Client: The target is ribonuclease H, with this sequence: MSSACVQRGTTRGACRRAHRAVCELRPDPGAVTATVIAYTDGACSGNPGAGAWAYRLEWPDGTVDEAVGGDVQTTNNREELKAVREALRAVRARVGVDSSWRIVVRTDSMGVINWLTGAWKRKKNLDLYPEIDALVDPRVRFEYVRGHSGEPGNERVDLLAVEETQRMVGARTASGGEP

The starting binder is a nanobody: QVQLQESGGGLVMTGGSLRLSCAVSGRTDSVAGVAWFRQAPGKEREFVSGMVFKVNLVYSADSVKDRFTISRDKTKNTVYLQMNSLKPEDTAVYYCAAIEKFDMEYFERPEAYDYWGQGTQVTVSS

Backbone model:
Amino acid sequence: MSSACVQRGTTRGACRRAHRAVCELRPDPGAVTATVIAYTDGACSGNPGAGAWAYRLEWPDGTVDEAVGGDVQTTNNREELKAVREALRAVRARVGVDSSWRIVVRTDSMGVINWLTGAWKRKKNLDLYPEIDALVDPRVRFEYVRGHSGEPGNERVDLLAVEETQRMVGARTASGGEP
Amino acid sequence: QVQLQESGGGLVMTGGSLRLSCAVSGRTDSVAGVAWFRQAPGKEREFVSGMVFKVNLVYSADSVKDRFTISRDKTKNTVYLQMNSLKPEDTAVYYCAAIEKFDMEYFERPEAYDYWGQGTQVTVSS
Repeated sequence: MSSACVQRGTTRGACRRAHRAVCELRPDPGAVTATVIAYTDGACSGNPGAGAWAYRLEWPDGTVDEAVGGDVQTTNNREELKAVREALRAVRARVGVDSSWRIVVRTDSMGVINWLTGAWKRKKNLDLYPEIDALVDPRVRFEYVRGHSGEPGNERVDLLAVEETQRMVGARTASGGEP
Repeated sequence: QVQLQESGGGLVMTGGSLRLSCAVSGRTDSVAGVAWFRQAPGKEREFVSGMVFKVNLVYSADSVKDRFTISRDKTKNTVYLQMNSLKPEDTAVYYCAAIEKFDMEYFERPEAYDYWGQGTQVTVSS
């Protein structure tokens, strides 16, 4: 049983900040031209259990990119972090390190916010943070949204993550139930 | 020892705009974030919008999130609140506040903030 996956190509790997002047990644407040909104969410049936991450990218030209990925054994917090990672990977694949962009990540996860700001000690999912920290460059801003509050983009990614989680549970059951 | 000084308040017509400034001085390296609160006469102080400097977290109350924008100029240690499409119910004294120990659970609570400015009056007339 394989997870669903993001269908995004990337021409870039790790963060490219090491050989450039620091100011290349420092946005000019007067030159902001475009903002992409990234909604992220994770879900898990049981904790641990089958789960999924989802993102929805809303581009200024009106296009929308959505993706999901399932995991057969995971946790809710792990999927929340993976959703952020995958959303930022997808944005980076499209806009690279172009300093004229702004990237807004919207999440209903207090854990994502508190772990990335350093308010909470990171005890689990340590393998994920090196890449996430590198992807969170000066163009990235986080916004907290209350879960189930009627915010349409957040409700949409919640639905995507829950549906993919249910698909993962169902696929396990169909596979494991065969004589 | 952190000091906060608000400026930019005043009288504006409905639909107008104002930009508030919060200059942060003293031990600015100990400040994790800044938020704006407001208090109308006879009401409790309520959260408006805030920023946590690590990861550029911003958060705004639902009543203002489409009209107010918080931002920061690191070189001046100044946090701004751009207020657009102002309404009479936005009339209040606006305070900036600084927090040393951020936690998302408490970020909207005035009791979580360690330092406060003296406030600046915003009056929106019909």

Where does it sit?

Consultant: Against a helical patch of the target, from Met110 to Thr117, and a strand, from Val140 to Tyr144, with Trp120 and Arg146 in nearby loops. Numbering is sequential along each chain, with no antibody scheme. The binder's CDR2 loop pairs with the strand through backbone hydrogen bonds, while CDR3 covers the helix. All structures and outcomes here are computed, and no experiment supports them.

Client: What does Phe102Leu/Asp103Met do to the binder?

Consultant: It is predicted to diminish binding sharply. Originally, Phe102 rests on target Ile113 and Thr117, and Asp103 hydrogen-bonds to target Trp120. The variant has no reliable placement. Losing either the broad ring or the carboxylate could be responsible, and the starting sequence remains the working design.

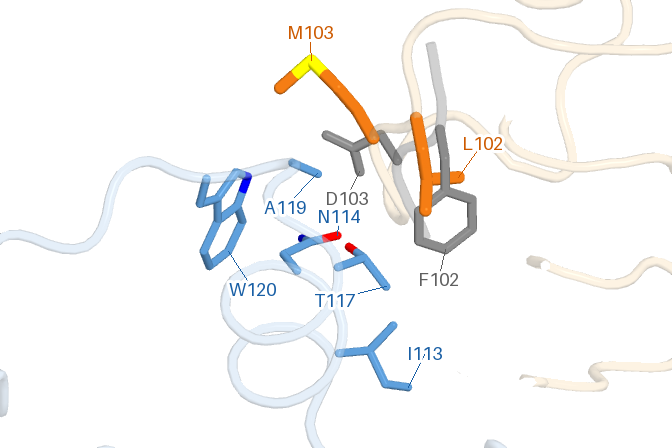
Phe102Leu/Asp103Met near target Ile113, Thr117 and Trp120, with old side chains gray, new ones orange and target residues blue. Throughout, dashed lines are the polar contacts of just the one model drawn; some don't hold up in repeat predictions, and the text doesn't count them.

Client: And Tyr59Met/Asp103Tyr?

Consultant: That is expected to be a much weaker binder. Met59 keeps the tyrosine's contact with target Tyr144 but loses its hydrogen bond to target Arg146. Tyr103 lies against target Ala119 and Trp120 without the aspartate's hydrogen bond. The new packing apparently fails to repay the polar losses.

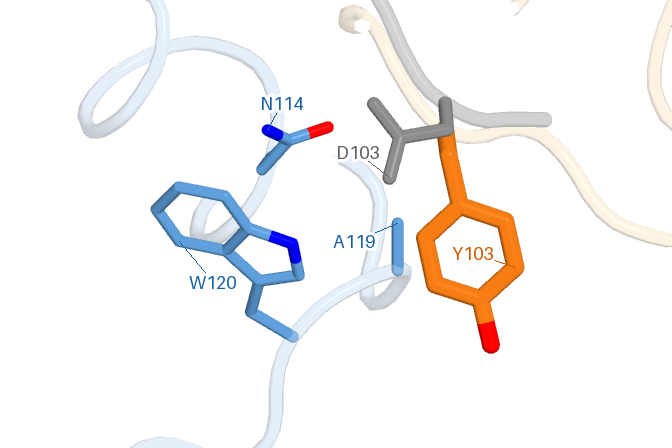
Asp103Tyr beside target Asn114, Ala119 and Trp120.

Client: How does Tyr59Asp/Glu105Arg fare?

Consultant: The pair is predicted to boost binding, and both edits enter the working design. Asp59 still touches target Tyr144. The old hydrogen bond to target Arg146 goes, but binder Asp62 gains a salt bridge to that arginine. Arg105 keeps the glutamate's contact with target Met110 and also reaches Trp120, plausibly because its long chain and flat, positive tip suit an aromatic ring. Neither edit can be credited alone.

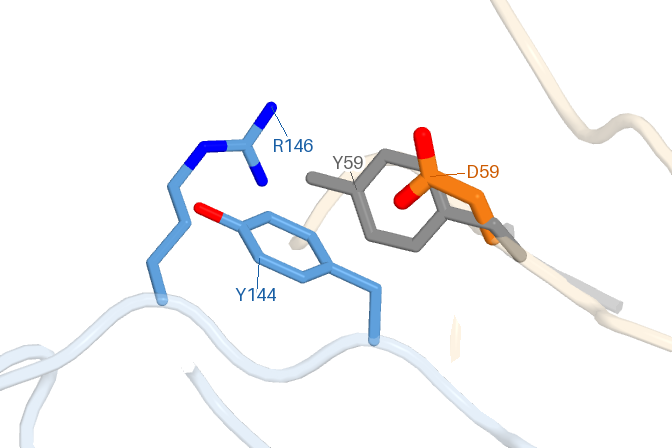
Tyr59Asp with target Tyr144 and Arg146.

Client: What about Asn56Asp/Asp59Glu on that background?

Consultant: It is predicted to diminish binding greatly. Binder Asn56 hydrogen-bonds to the backbones of target Val140 and Phe142 and leans on Arg141. Aspartate lacks the amide's hydrogen-bond donor, which may matter, but the variant cannot be placed with confidence and the longer acid at 59 may contribute.

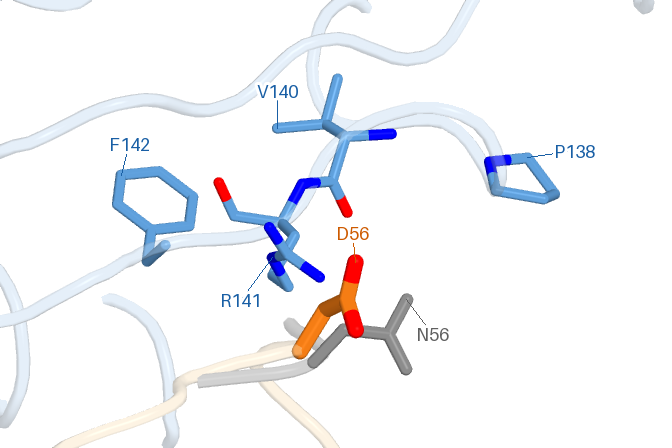
Asn56Asp laid onto the earlier pose, near target Val140, Arg141 and Phe142.

Client: What comes of Asp59His/Ala112Ser?

Consultant: This is expected to be a stronger binder, and it becomes the working design. His59 touches target Tyr144 as the aspartate does, and binder position 112 has no lasting target contact before or after. A backbone hydrogen bond between binder Val58 and target Tyr144 is actually lost, so the contacts don't explain the gain.

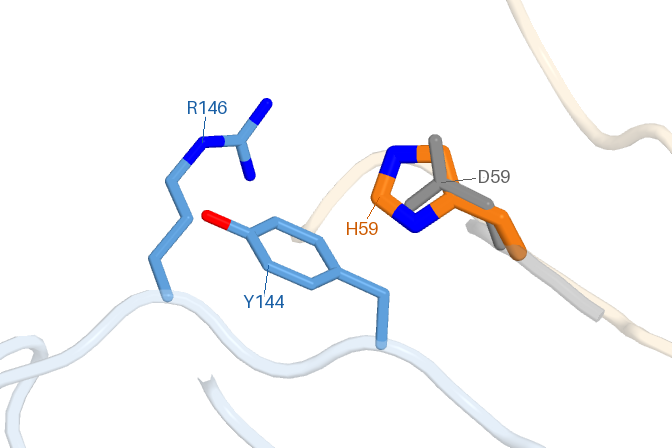
Asp59His beside target Tyr144 and Arg146.

Client: And the trial with His59Met/Met104Thr?

Consultant: It is predicted to diminish binding substantially. Position 59 still meets target Tyr144. Met104 spans target Met110, Ile113 and Tyr144, with its backbone bonded to Asn114. The shorter threonine adds a hydrogen bond to Asn114 but gives up Ile113. Binder Val58 regains its backbone bond to target Tyr144, yet binder Arg105 leaves target Trp120, and binder Asp103 loses a bond it makes to Asn114 in the working design. A looser fit of CDR3 on the helix may outweigh the new bonds.

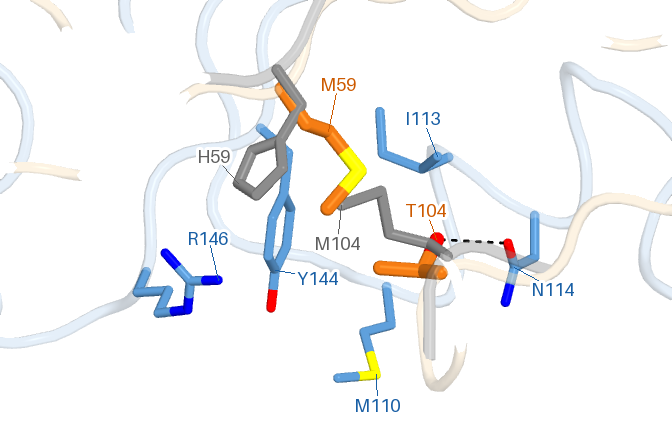
His59Met/Met104Thr among target Met110, Ile113, Asn114 and Tyr144.

Client: What does Lys54Gln/Phe102Gln give?

Consultant: It is expected to be a far weaker binder. Both original residues touch target Thr117, and Phe102 also covers target Ile113. No dependable pose emerges with the glutamines. A polar amide probably replaces the ring poorly, though the edit at 54 could also matter.

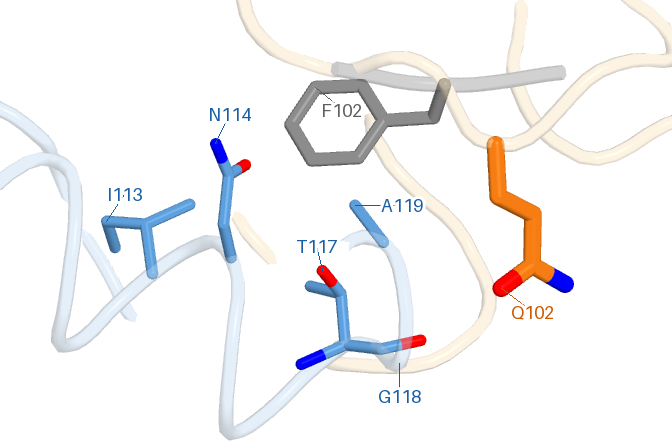
Phe102Gln overlaid on the earlier pose, with target Ile113 and Thr117.

Client: How about Leu57Tyr/Asp103Phe?

Consultant: Those edits are predicted to diminish binding severely. Leu57 sits between helix and strand, against target Ile113, Phe142 and Glu143, while Asp103 hydrogen-bonds to target Asn114 and Trp120. Tyrosine may crowd the first spot, and a phenylalanine side chain cannot make those bonds. The variant's own contacts are too uncertain to describe.

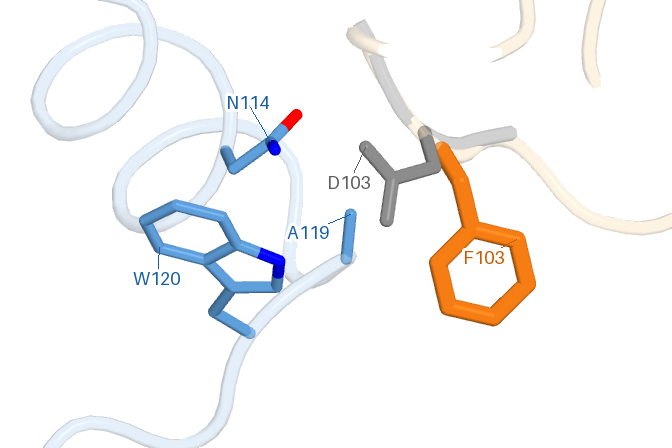
Asp103Phe laid onto the earlier pose, beside target Asn114, Ala119 and Trp120.

Client: And Leu57Lys/Phe102Leu?

Consultant: A much weaker binder is expected, with no trustworthy placement. Both original side chains contact target Ile113. Lysine would bring a charge to that largely nonpolar spot while leucine offers less surface than the ring, and either could unsettle it.

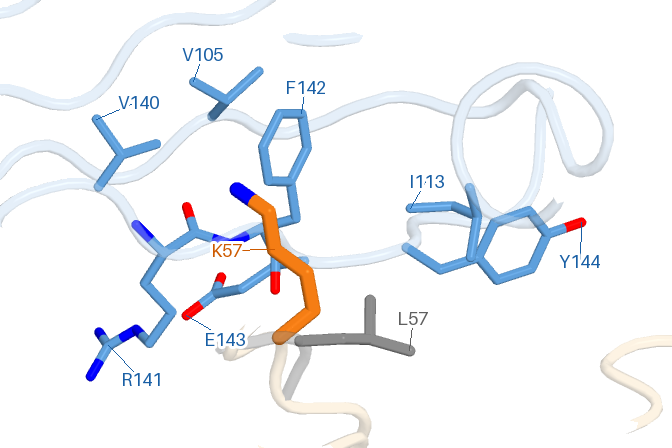
Leu57Lys overlaid on the earlier pose, near target Ile113, Phe142 and Glu143.

Client: What happens with Asn56Ile/His59Phe?

Consultant: It is predicted to diminish binding markedly. Phe59 preserves the contact with target Tyr144. Ile56 keeps target Arg141 and the backbone pairing with Phe142, but loses the bond to Val140, which suggests that the amide matters. Binder Val52 and Val55 pick up target Thr117. However, Val55 loses target Val136 and its own backbone bond to Phe142, and binder Asp103 lets go of target Asn114.

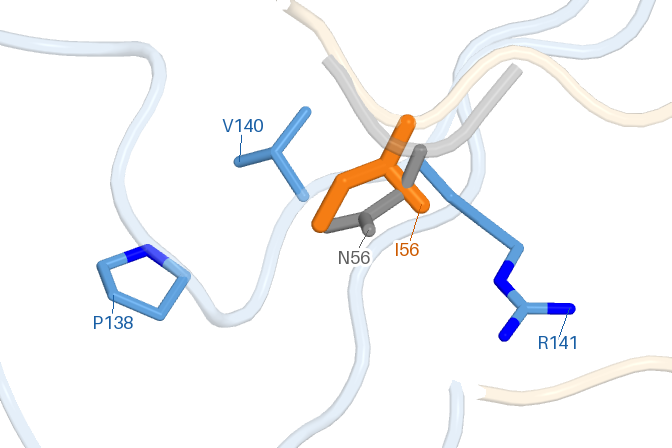
Asn56Ile with target Pro138, Val140 and Arg141.

Client: How does Asn56Ala/Phe102Arg compare?

Consultant: It is expected to be a far weaker binder, and its position on the target is unresolved. Alanine removes the amide that reaches the backbone of target Val140, and arginine puts a charge where the ring covers target Ile113 and Thr117. Both loops may lose their hold.

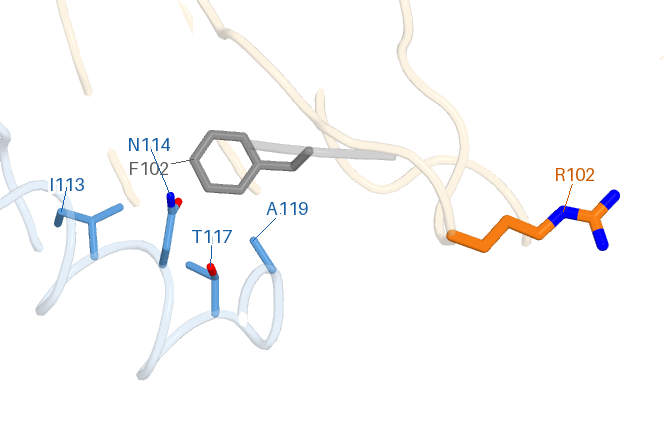
Phe102Arg laid onto the earlier pose, near target Ile113 and Thr117.

Client: What about Val55Ile/Glu111Ser?

Consultant: This trial is predicted to boost binding, so both edits join the working design. Like the valine, Ile55 touches target Leu116, Val136 and Phe142. It adds target Thr117, although the valine's backbone bond to Phe142 goes. One extra carbon may fill this mostly hydrophobic patch better. Binder position 111 has no persistent target contact either way, but an indirect effect remains possible.

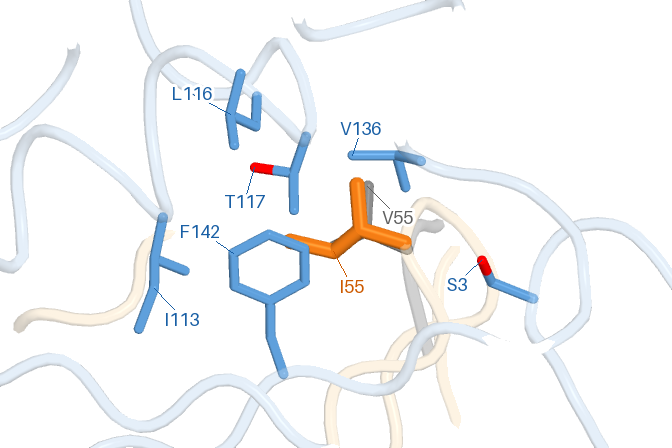
Val55Ile among target Leu116, Thr117, Val136 and Phe142.

Client: And Phe102Leu/Arg105Phe?

Consultant: That pair is predicted to diminish binding sharply. Phe105 retains the arginine's partners, target Met110 and Trp120. Leu102 keeps target Thr117 but trades Ile113 for Ala119. The binder shifts, and its Met104 loses target Tyr144. The ring at 102 may help seat the whole loop, though the two edits aren't separated.

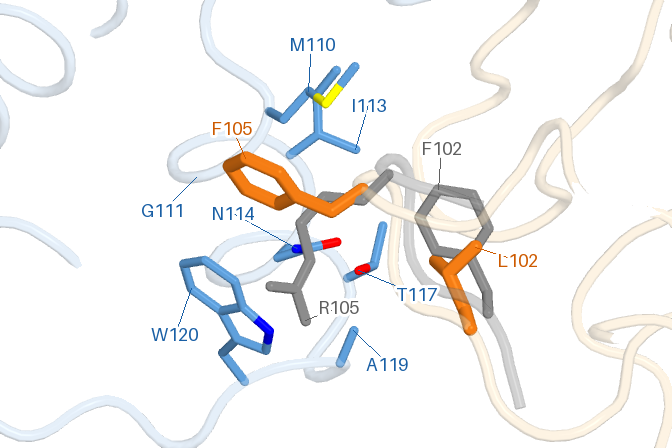
Phe102Leu/Arg105Phe with target Met110, Ile113, Thr117, Ala119 and Trp120.

Client: What does Phe102Val/Asp103Lys do?

Consultant: The result is expected to be a much weaker binder, without a credible pose. Valine has less reach than the ring toward target Ile113 and Thr117. Lysine reverses the charge at 103 and cannot accept hydrogen bonds from target Asn114 and Trp120. Either could account for the drop.

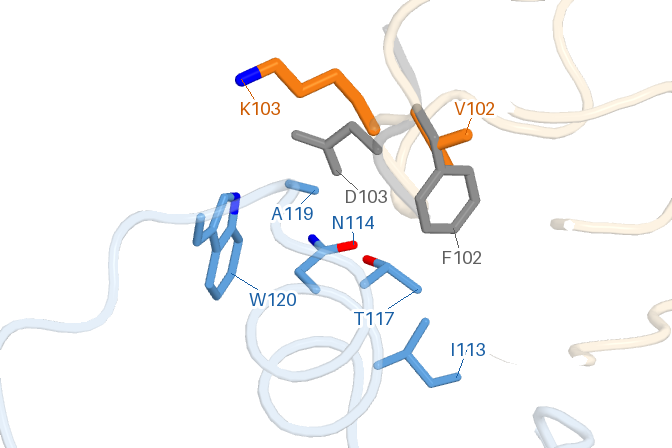
Phe102Val/Asp103Lys overlaid on the earlier pose, near target Ile113, Asn114, Thr117 and Trp120.

Client: How about Phe53Tyr/Leu57Ile?

Consultant: It is predicted to diminish binding greatly. Neither ring at 53 consistently meets the target. Ile57 keeps target Ile113 and Phe142 but exchanges Glu143 for Thr117. That hardly explains so large a loss; branching nearer the backbone at 57, or the new hydroxyl at 53, might disturb the loop's shape.

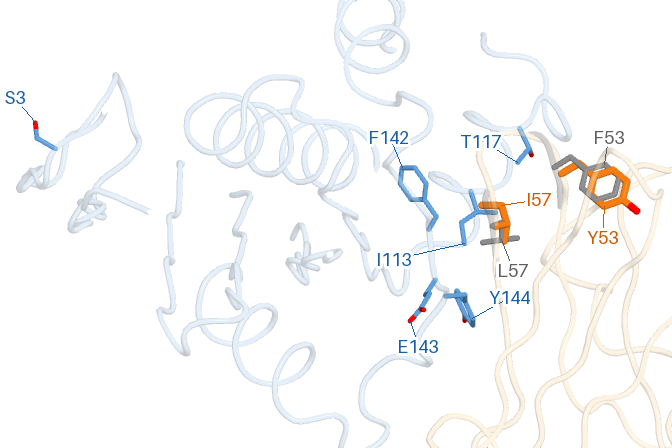
Phe53Tyr/Leu57Ile with target Ile113, Thr117, Phe142 and Glu143.

Client: And Phe53Leu/Ile55Val?

Consultant: A far weaker binder is expected. Position 55 loses target Leu116, Val136 and Phe142, keeping only Thr117, while 53 still makes no stable target contact. Valine reaches those residues in earlier designs that have Phe53, so that ring may support the loop from within.

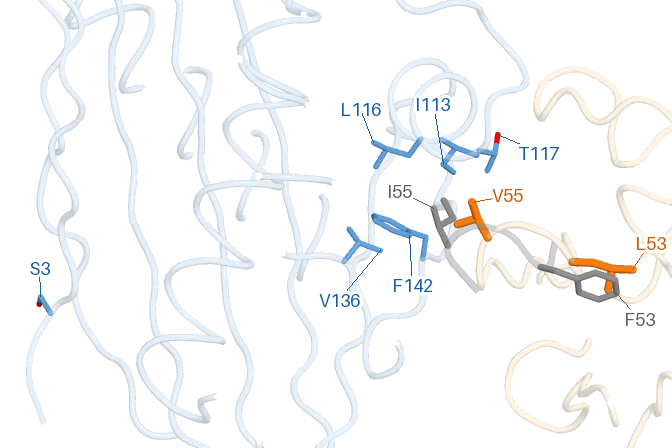
Phe53Leu/Ile55Val near target Leu116, Thr117, Val136 and Phe142.

Client: Which design comes out best overall?

Consultant: The working design carrying Val55Ile/Tyr59His/Glu105Arg/Glu111Ser/Ala112Ser relative to the start. It is expected to be a much stronger binder than the original, and its interface is modelled with confidence.

Its sequence is: QVQLQESGGGLVMTGGSLRLSCAVSGRTDSVAGVAWFRQAPGKEREFVSGMVFKINLVHSADSVKDRFTISRDKTKNTVYLQMNSLKPEDTAVYYCAAIEKFDMRYFERPSSYDYWGQGTQVTVSS

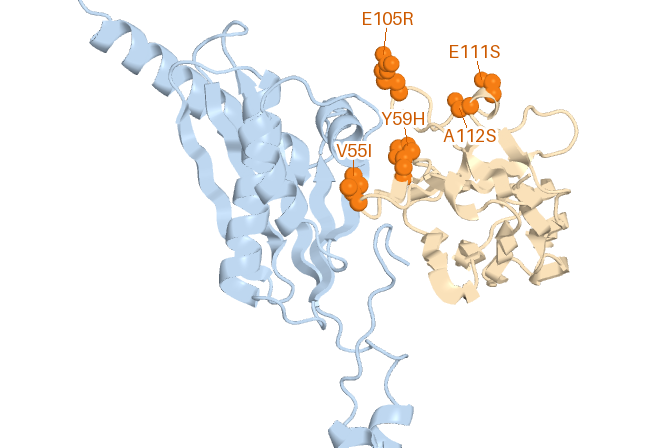
The final complex, with the target pale blue, the binder pale orange and side chains that differ from the start as orange spheres.

Client: So what does this target want from a binder?

Consultant: Along the strand, the predictions favor binder Asn56 and Val58 pairing with the backbone of target Phe142, and the amide at 56 reaching target Val140. Beside them belong well-fitted aliphatic side chains: Ile55 against target Leu116 and Val136, and Leu57 between target Ile113 and Phe142. Binder Lys54 adds contact with target Thr117.

Over the helix, they favor an aromatic Phe102 on target Ile113 and Thr117, a hydrogen-bond acceptor in Asp103 for target Asn114 and Trp120, and a long, nonpolar Met104 bridging to target Tyr144. Binder Arg105 covers target Met110 and Trp120, and the binder's acidic Asp62 and Glu108 pair with target Arg146.

They disfavor variants that replace binder Asn56, Leu57, Phe102 or Asp103, shorten Met104, or alter Phe53, even though that ring has no steady hold on the target. Because every trial pairs two edits, these preferences for single positions remain inferences.